# Reshaping a minibinder for a peroxiredoxin family protein

The target is a peroxiredoxin family protein from Parapedobacter tibetensis, possibly one domain of it. The binder is a minibinder of 66 residues. All structures and binding outcomes described here are computer predictions, and none has been measured in a laboratory.

Target sequence: MNTNPPAPAENSWYYSTYLADYEPETHSSLSIIEIGEKAPEIDLIDLRTGSRKTLSDYRGRMVLLEFWITNCGYCIEAVPILNELAAQNDADALVILGVNTIDSENTVRSFMQRNKVTFDMLWGADANINEGYGIDAFPQVVLLDAAGVVSYSGRLDVQRIMAIQSRTATRILRSSASWTTAWYSAIIYR

Starting design: MEFPPSDDFTVEIESGGKDLVFYLKKANGRYYLFVYEKKDGEYNLLILYLLKTRESAERTVREYAQ

The two are predicted to dock like this:
């Protein structure tokens, strides 16, 4: 008798694509990205425009990356949350990017349509990006500041993410201890 | 909570009003922990963990059981 029952949906895309295609030799022991480190570059296809995008294209804005896979209940539950975050934030303040390096392009596009995804989606068959970001779960989010430095990595926690964003804006205001426009302007233009 | 000694295991827990099934698969020096909701005879993947040690997988399951 088999003591380990088969994984539910053994022929699912997760089991056949991720585990079967994962080769340890191609995923050498990459360093886990840490808070305060500059995020590894991304160079993937933006599924809304068909253009290639790099992470450097988003400098000057905070970026929330969501690393996800299509057959995942928490990934589905994240969609309305991420849609709302995107709707409530100025795109110059926070950019929401889904990152899928596991599923086929057609599978991702079908998911976006079925689940009414409104945020931007970066796609490409490059599982090495997940290792470079230290991704240890799907879904997992990574928050980058305007310089591309990692501020948070973990579960989608809206309150924590908004607190980090607000603290950045508050820190700028508090660092202008003179409270004069001239001092604040000097910081901004240096 | 005790886990089977084999490299792979399946554990079922009721947590948060959900019937959860944890499937651990060891492959290529990594531990893949699938977390399914079992509902109406179907298994729906909720989250996939990519873990380096069995101890991390056991800890993760214990956290759901609390």
């Amino acid at each position: 008798m088999n003591t380990n029952p088969p994984a539910p949906a053994e022929n699912s895309w997760y089991y056949s694509t991720y585990l079967a295609d994962y080769e340890p030799e191609t995923h050498s022991s990459l360093s886990i990205i840490e808070i305060g480190e500059k995020a590894p570059e991304i160079d993937l296809i933006d599924l809304r425009t068909g253009s290639r995008k790099t992470l450097s294209d988003y400098r000057g804005r905070m970026v929330l990356l969501e690393f996800w896979i299509t057959n995942c209940g928490y990934c589905i539950e994240a969609v309305p949350i991420l849609n709302e975050l995107a709707a409530q934030n100025d795109a110059d303040a926070l950019v929401i990017l889904g990152v899928n390096t596991i599923d086929s392009e057609n599978t991702v596009r079908s998911f976006m349509q079925r689940n009414k995804v409104t945020f931007d989606m970066l796609w490409g068959a490059d599982a090495n990006i997940n290792e470079g970001y230290g991704i240890d779960a799907f879904p997992q989010v990574v928050l980058l500041d305007a310089a591309g430095v990692v501020s948070y990595s973990g579960r989608l926690d809206v309150q924590r993410i908004m607190a980090i964003q607000s603290r950045t804006a508050t820190r700028i205001l508090r660092s202008s201890a003179s409270w004069t426009t001239a001092w604040y302007s000097a910081i901004i233009y240096r | 909570m005790e886990f089977p000694p084999s490299d792979d295991f399946t554990v079922e827990i009721e947590s948060g009003g959900k019937d959860l099934v944890f499937y651990l698969k060891k492959a290529n020096g990594r531990y893949y922990l699938f977390v399914y909701e079992k509902k109406d005879g179907e298994y729906n993947l909720l989250i996939l963990y990519l873990l380096k040690t069995r101890e991390s997988a056991e800890r993760t399951v214990r956290e759901y059981a609390q």

In its modelled pose, the starting design lays a strand, residues 45 to 50, along the target. Backbone hydrogen bonds tie that strand to the target's Gly73, Tyr74, Asp136 and Phe138, while its side chains meet the target's Tyr14, Ile69, Tyr74 and Ala137. Neighbouring binder strands reach the target's Pro5, Ala7, Tyr18 and Leu19. At the edges, the binder's Arg30 forms a salt bridge with the target's Glu131, and the binder's Tyr49 and Tyr64 both hydrogen-bond to the target's Arg155.

Each variant below is compared with the parent, meaning the best design so far.

## 1. Positions 32 and 49

What happens when two tyrosines give way to smaller side chains, tyrosine 32 to methionine and tyrosine 49 to asparagine? In the parent, Tyr32 rests against the target's Tyr18 and Leu19. Tyr49 covers the target's Ala137 and hydrogen-bonds to its Arg155.

Result: the variant is expected to be a weaker binder, so the parent stays. Met32 touches the target's Tyr15 and Leu19, but Asn49 has only slight contact with the target's Asp136 and Ala137. A likely factor is that small, polar asparagine covers less of the surface than an aromatic ring.

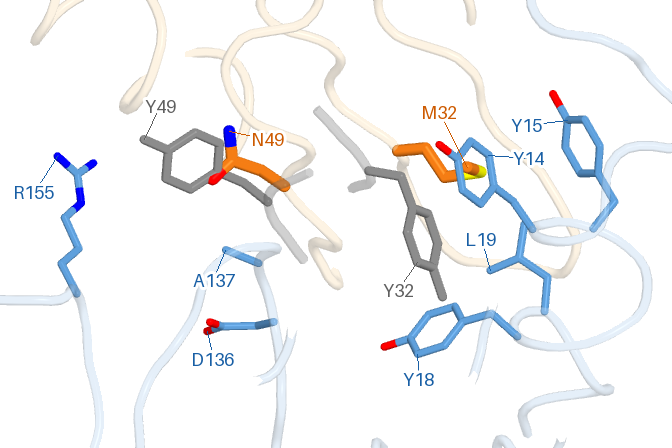
Tyrosine 32 to methionine and tyrosine 49 to asparagine, old side chains in gray and new ones in orange, with target residues including Tyr18, Leu19, Ala137 and Arg155 in blue. These views use one predicted model apiece and draw its polar contacts as dashes; the text follows the consensus of the predictions, so the two can differ.

## 2. Positions 25 and 36

Can this edge of the binder be greasier? The substitutions are lysine 25 to leucine and tyrosine 36 to phenylalanine. Lys25 has light contact with the target's Tyr15 and Leu19, and Tyr36 grazes the target's Pro8.

Result: the pair is predicted to be tolerated, with binding about level, and the parent is kept. Leu25 now sits against the target's Leu19 and Phe36 against its Tyr14, while the binder's Tyr32 and Leu50 lose contact with the target's Tyr18. The gains and losses may roughly cancel.

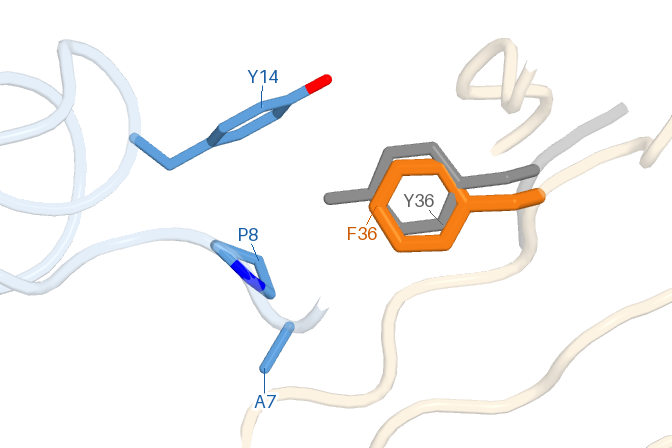
Tyrosine 36 to phenylalanine, near the target's Ala7, Pro8 and Tyr14.

## 3. Positions 9 and 45

Do two modest changes matter, phenylalanine 9 to tyrosine and leucine 45 to isoleucine? Phe9 has no lasting contact with the target. Leu45 lies against the target's Tyr14 and shares a backbone hydrogen bond with its Gly73.

Result: together they are expected to hurt binding, and the parent remains. Yet Tyr9 still makes no lasting contact, and Ile45 keeps both of leucine's interactions. The contacts do not explain this drop.

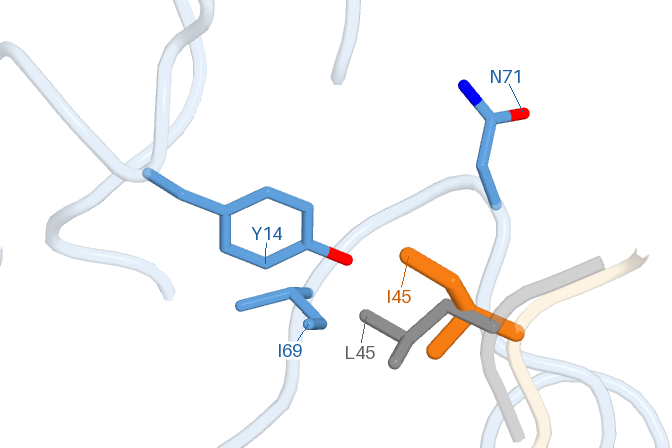
Leucine 45 to isoleucine, beside the target's Tyr14, Ile69 and Asn71.

## 4. Positions 32 and 49 again

Could positive charge work where the two tyrosines sit? The variant carries tyrosine 32 to arginine and tyrosine 49 to lysine. The parent's Tyr32 meets the target's Tyr18 and Leu19, and its Tyr49 meets Ala137 and Arg155.

Result: the pair is predicted to be badly damaging, and the parent stands. The model finds no trustworthy placement, so new contacts cannot be read. One plausible problem is that lysine 49 would bring positive charge close to the target's Arg155, which is also positive.

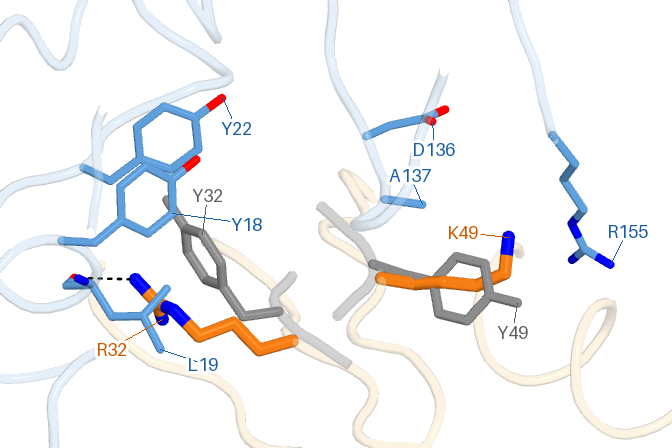
Tyrosine 32 to arginine and tyrosine 49 to lysine, with the target's Tyr18, Leu19, Ala137 and Arg155 among the residues drawn.

## 5. Positions 23 and 47

Is there room for a bigger side chain in the main strand? Here isoleucine 47 to phenylalanine comes with tyrosine 23 to methionine. Ile47 sits among the target's Tyr74, Ala137, Phe138 and Pro139, while Tyr23 touches its Ala7.

Result: the variant is predicted to bind far more weakly, and the parent is retained. Again no reliable pose emerges. Phenylalanine is bulkier than isoleucine and may not fit among those four residues, though the change at 23 could share the blame.

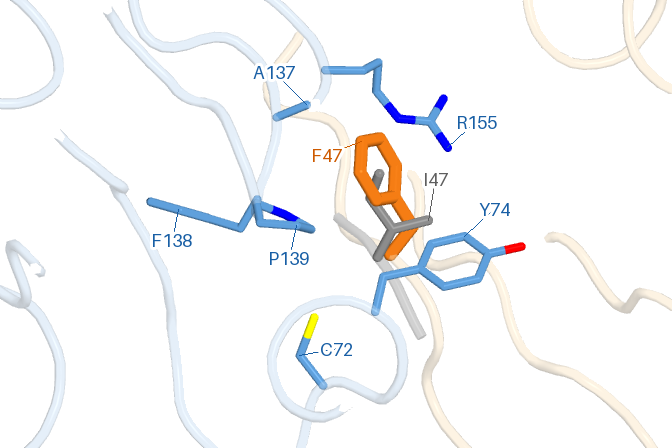
Isoleucine 47 to phenylalanine, surrounded by target residues including Tyr74, Ala137, Phe138 and Pro139.

## 6. Positions 36 and 45

What if tyrosine 36 to phenylalanine is joined by leucine 45 to valine? Tyr36 only skims the target's Pro8. Leu45 rests on the target's Tyr14 and bonds through its backbone to Gly73.

Result: this pair is predicted to weaken binding, leaving the parent in place. Val45 keeps the backbone bond but loses Tyr14, and Phe36 finds no lasting contact. The binder's Tyr23, Asn28 and Tyr32 also lose the target's Ala7, Pro24 and Tyr18, while its Val11 gains the target's Met1. This wide loss of contact probably contributes, but neither substitution can be singled out.

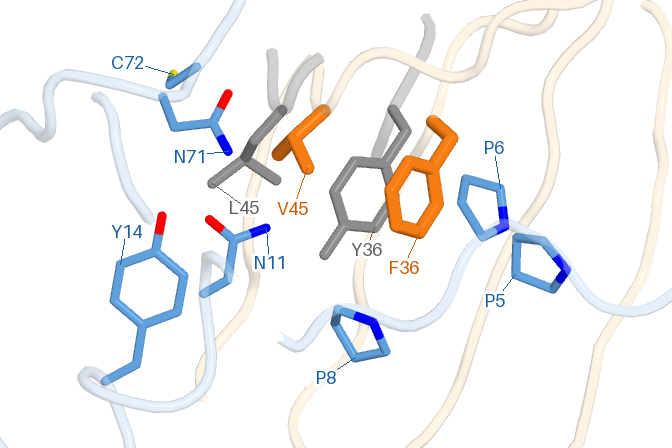
Tyrosine 36 to phenylalanine and leucine 45 to valine, with the target's Pro5, Pro6, Pro8 and Tyr14 among the residues drawn.

## 7. Positions 23 and 32

How much do these tyrosines contribute? The substitutions are tyrosine 23 to alanine and tyrosine 32 to phenylalanine. In the parent, Tyr23 meets the target's Ala7, and Tyr32 meets its Tyr18 and Leu19.

Result: binding is predicted to be essentially unchanged, so the parent carries on. The pose shifts. Ala23 has no lasting contact, whereas Phe32 touches the target's Tyr15, Tyr18 and Leu19. Keeping an aromatic ring at 32 may make up for what is lost at 23.

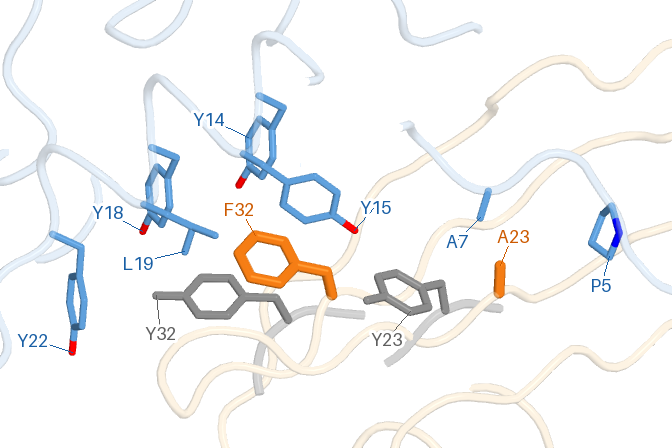
Tyrosine 23 to alanine and tyrosine 32 to phenylalanine, near target residues including Ala7, Tyr15, Tyr18 and Leu19.

## 8. Positions 26 and 36

Does an extra aromatic at position 26 find the target? Lysine 26 to tyrosine is combined with tyrosine 36 to phenylalanine. Lys26 has no lasting target contact, and Tyr36 has a faint one with Pro8.

Result: the variant is expected to bind about as well as the parent, which is kept. Tyr26 does not reach the target either. Phe36 meets the target's Pro8 and Tyr14, but the binder's Asn28 loses the target's Pro24 and its Ile47 loses Phe138. At 36, the retained ring probably preserves much of what tyrosine offered.

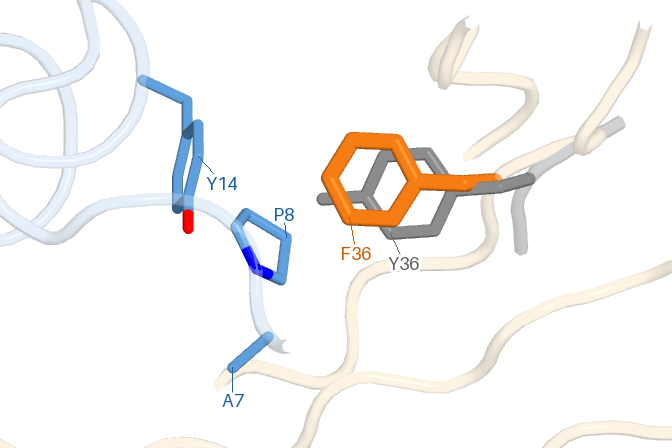
Tyrosine 36 to phenylalanine, seen with the target's Ala7, Pro8 and Tyr14.

## 9. Positions 23 and 64

Can two more tyrosines be replaced, tyrosine 23 by phenylalanine and tyrosine 64 by glutamate? Tyr23 lies on the target's Ala7, and Tyr64 hydrogen-bonds to its Arg155.

Result: the pair is predicted to strengthen binding, and both substitutions pass into a new parent. The modelled contacts do not account for the gain: Phe23 only brushes the target's Ala7 and Pro8, and Glu64 its Tyr74. Negative charge in the neighbourhood of the target's Arg155 may help, although no salt bridge appears in this pose.

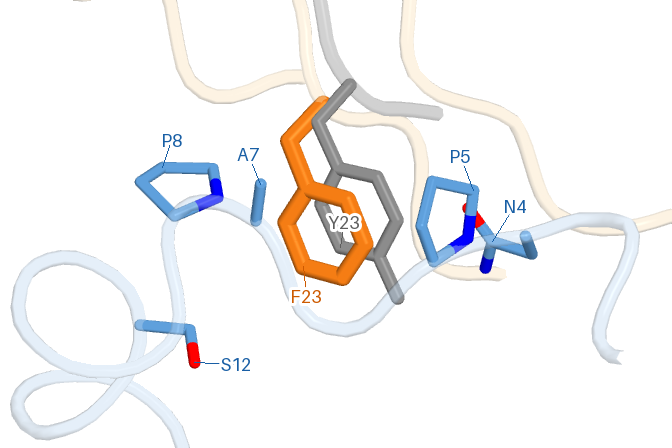
Tyrosine 23 to phenylalanine, close to the target's Pro5, Ala7 and Pro8.

## 10. Positions 34 and 47

Will the interface accept a polar side chain at 34 and a reshaped one at 47? The variant has phenylalanine 34 to glutamine and isoleucine 47 to leucine. Phe34 rests on the target's Tyr15. Ile47 touches its Tyr74, Ala137, Phe138, Pro139 and Arg155.

Result: the two are expected to hurt, and the parent holds. The pose moves, leaving Gln34 in faint contact with the target's Pro8 and Leu47 with only Tyr74. Polar glutamine is probably a poorer partner for this aromatic and proline surface than phenylalanine.

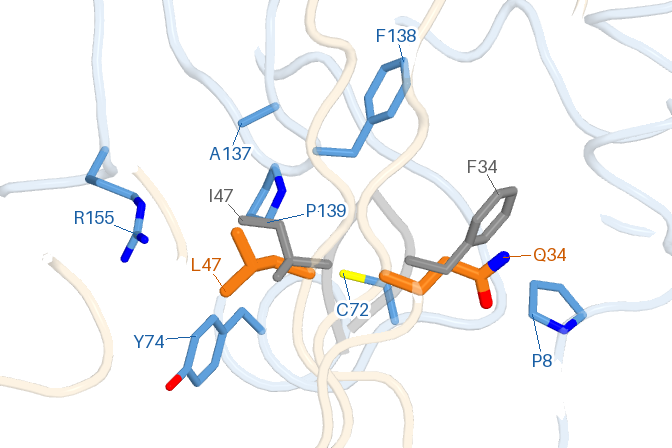
Phenylalanine 34 to glutamine and isoleucine 47 to leucine, with the target's Pro8, Tyr74, Phe138 and Arg155 among the residues drawn.

## 11. Positions 36 and 49

Can polar groups replace the rings at 36 and 49? The substitutions are tyrosine 36 to glutamate and tyrosine 49 to glutamine. Tyr36 lightly meets the target's Pro8; Tyr49 covers Ala137 and hydrogen-bonds to Arg155.

Result: the variant is predicted to be a much weaker binder, and the parent is unchanged. No dependable pose is available to show the new contacts. Both substitutions remove an aromatic ring from largely nonpolar surroundings, which is a reasonable suspect.

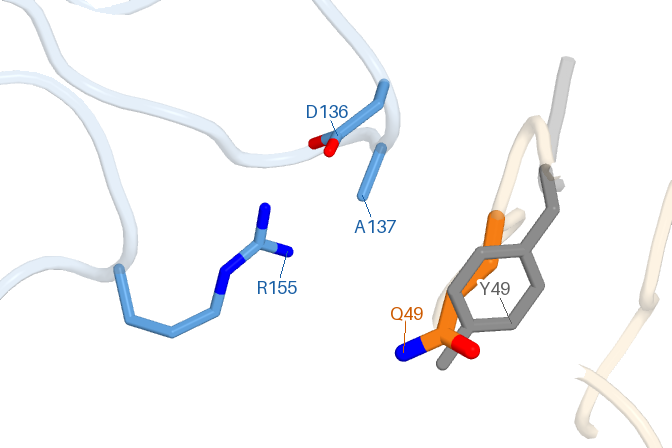
Tyrosine 49 to glutamine, beside the target's Asp136, Ala137 and Arg155.

## 12. Positions 49 and 50

What if position 49 keeps its ring but loses its hydroxyl? Tyrosine 49 to phenylalanine is paired with leucine 50 to valine. Tyr49 has its contact with the target's Ala137 and its hydrogen bond to Arg155. Leu50 touches the target's Asp136 and Phe138 and shares a backbone bond with Asp136.

Result: the pair is predicted to be advantageous, and both substitutions enter the new parent. Phe49 stays on Ala137 without the Arg155 bond. Val50 keeps its backbone bond and meets the target's Tyr18 and Phe138. Nearby, the binder's Leu45, Leu48 and Leu51 gain the target's Cys72, Phe138 and Asp136. The added contacts probably help, though the two substitutions are not separated.

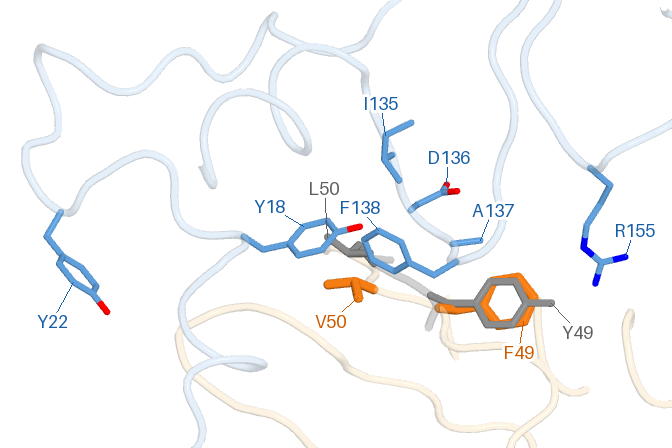
Tyrosine 49 to phenylalanine and leucine 50 to valine, near target residues including Tyr18, Asp136, Ala137 and Phe138.

## 13. Positions 49 and 50 again

Does position 50 accept a charge? Valine 50 to lysine arrives with phenylalanine 49 to tyrosine. Phe49 covers the target's Ala137; Val50 meets its Tyr18 and Phe138 and bonds through its backbone to Asp136.

Result: a large loss of binding is predicted, and the parent stays. There is no reliable pose. Since earlier parents carried Tyr49, Lys50 is the likelier culprit, perhaps because it puts charge in a nonpolar spot, but it is not tested alone.

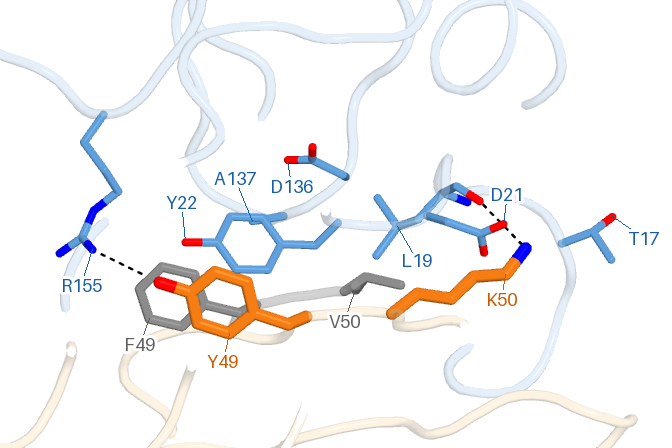
Phenylalanine 49 to tyrosine and valine 50 to lysine, with the target's Asp136, Ala137 and Arg155 among the residues drawn.

## 14. Positions 43 and 45

Can this end of the strand be trimmed, with tyrosine 43 to phenylalanine and leucine 45 to alanine? Tyr43 lies on the target's Pro5 and Pro6, and its side chain hydrogen-bonds to the backbone of Thr3. Leu45 meets the target's Asn71 and Cys72 and shares a backbone bond with Gly73.

Result: the pair is predicted to be tolerated, with no clear change, and the parent continues. Phe43 keeps both prolines but not the Thr3 bond. Ala45 keeps Asn71 and the backbone bond but loses Cys72. The binder's Leu46 gains a backbone bond with the target's Gly73, while its Lys52 loses a salt bridge with Glu131. The ring's continued contact with the prolines may soften the losses.

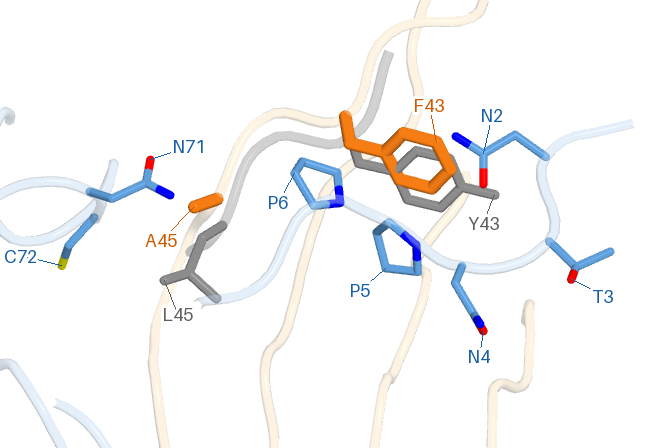
Tyrosine 43 to phenylalanine and leucine 45 to alanine, near target residues including Thr3, Pro5, Pro6 and Cys72.

## 15. Positions 28 and 45

Would a large aromatic in the loop add useful contact? Asparagine 28 to tryptophan is tried with leucine 45 to histidine. Asn28's side chain hydrogen-bonds to the backbone of the target's Tyr15. Leu45 touches the target's Asn71 and Cys72 and bonds to Gly73.

Result: the variant is expected to be a weaker binder, and the parent is kept. Trp28 reaches the target's Leu19, Glu23 and Pro24, and His45 hydrogen-bonds to the backbone of Asn71 while keeping the Gly73 bond. But the binder's Lys25 loses its salt bridge with the target's Glu10, and its Tyr32 swaps Tyr15 for Tyr18 and Leu19. Tryptophan's bulk may be disturbing these neighbours.

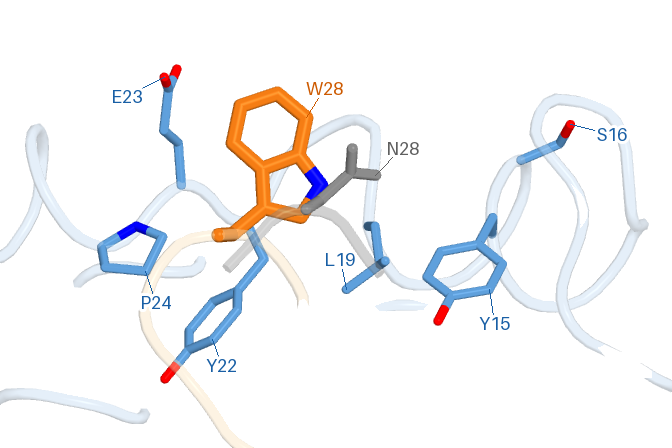
Asparagine 28 to tryptophan, near target residues including Tyr15, Leu19, Glu23 and Pro24.

## 16. Positions 48 and 51

Can the main strand carry charged side chains, with leucine 48 to arginine and leucine 51 to aspartate? Leu48 nestles against the target's Tyr14, Ile69 and Phe138 and shares a backbone bond with Phe138. Leu51 touches the target's Asp136.

Result: the pair is predicted to be severely damaging, so the parent remains. No pose can be trusted. Arg48 would put charge against a mostly nonpolar patch, and Asp51 would approach the like-charged Asp136; either could be costly.

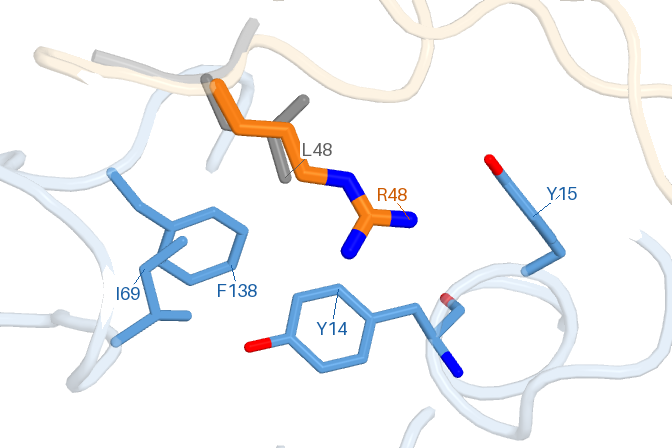
Leucine 48 to arginine, laid onto the earlier design's pose, with the target's Tyr14, Tyr15, Ile69 and Phe138.

## 17. Positions 10 and 28

Does tryptophan 28 fare differently with another partner? Asparagine 28 to tryptophan now comes with threonine 10 to histidine. Thr10 has slight contact with the target's Asn4 and Pro5, and Asn28 holds the backbone of Tyr15.

Result: the variant is predicted to bind more weakly, and the parent stays. His10 sits against the target's Asn4, and Trp28 spreads over its Leu19, Ala20, Tyr22 and Pro24. Once more the binder's Lys25 loses Glu10 and its Tyr32 loses the bond to Tyr15's backbone. Their repeated loss alongside Trp28 suggests that the large ring system is to blame, but does not prove it.

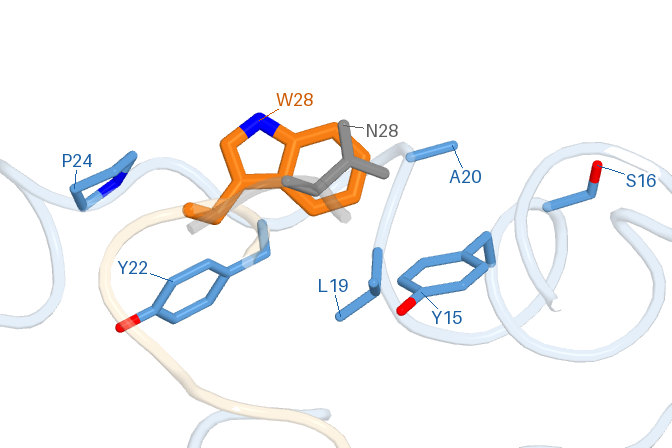
Asparagine 28 to tryptophan, with the target's Tyr15, Leu19, Tyr22 and Pro24 among the residues drawn.

## 18. Positions 36 and 46

Can position 36 do without a ring, and position 46 without its greasy side chain? The substitutions are tyrosine 36 to isoleucine and leucine 46 to serine. Tyr36 meets the target's Pro5 and Pro6, and its side chain hydrogen-bonds to Pro6's backbone. Leu46 lies on the target's Tyr74 and shares a backbone bond with it.

Result: together they are expected to weaken binding, and the parent is unchanged. The pose shifts: Ile36 leaves the prolines for the target's Tyr14, while Ser46 keeps both Tyr74 interactions. The binder's Asn28 also loses its bond to Tyr15's backbone. Isoleucine offers neither tyrosine's ring nor its hydroxyl, a probable part of the loss.

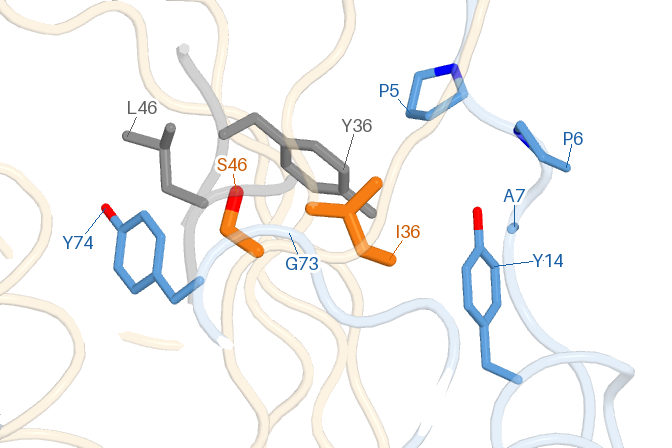
Tyrosine 36 to isoleucine and leucine 46 to serine, near target residues including Pro5, Pro6, Tyr14 and Tyr74.

## The final design

The best design is the variant from trial 12. It differs from the start by four substitutions: tyrosine 23 to phenylalanine, tyrosine 64 to glutamate, tyrosine 49 to phenylalanine and leucine 50 to valine. It is expected to be a far stronger binder than the starting design, and its modelled interface is confident.

Final design: MEFPPSDDFTVEIESGGKDLVFFLKKANGRYYLFVYEKKDGEYNLLILFVLKTRESAERTVREEAQ

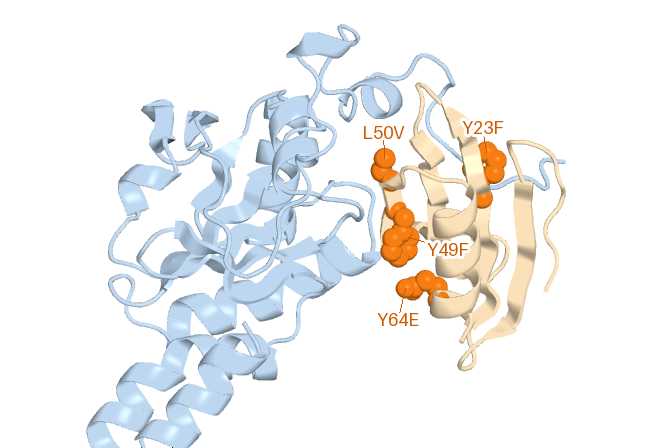
The whole final complex, with the target in pale blue, the binder in pale orange and the side chains that differ from the start as orange spheres.

## What this target wants from a binder

The predictions favor a nonpolar strand at binder positions 45 to 51, held by backbone bonds to the target's Gly73, Tyr74, Asp136 and Phe138. Position 49 wants an aromatic ring: phenylalanine belongs to a winning pair, while asparagine, lysine and glutamine all appear in losing ones. Valine suits position 50, isoleucine looks best kept at 47, and leucine at 48. Position 45 is harder to read, since alanine is tolerated in one pair while isoleucine, valine and histidine each accompany a loss.

The target's Pro5, Pro6 and Ala7 favor aromatic neighbours at binder positions 23, 36 and 43. Phenylalanine is often tolerated there, though alanine at 23 also passes in one pair. Around the target's Tyr15, the predictions favor asparagine at 28, an aromatic at 32 and phenylalanine at 34.

Charge appears to belong at the rim. In the final model, the binder's Lys25 pairs with the target's Glu10, its Arg30 and Lys52 with Glu131, and its Glu64 with Arg155. These pairings are sensible to keep, but their individual worth is unproven.

What to avoid, on these predictions, is charge within the central strand, polar replacements for the rings at 34 and 49, and tryptophan at 28. Most of these lessons come from paired substitutions, so each is a strong hint to test alone, not a settled rule.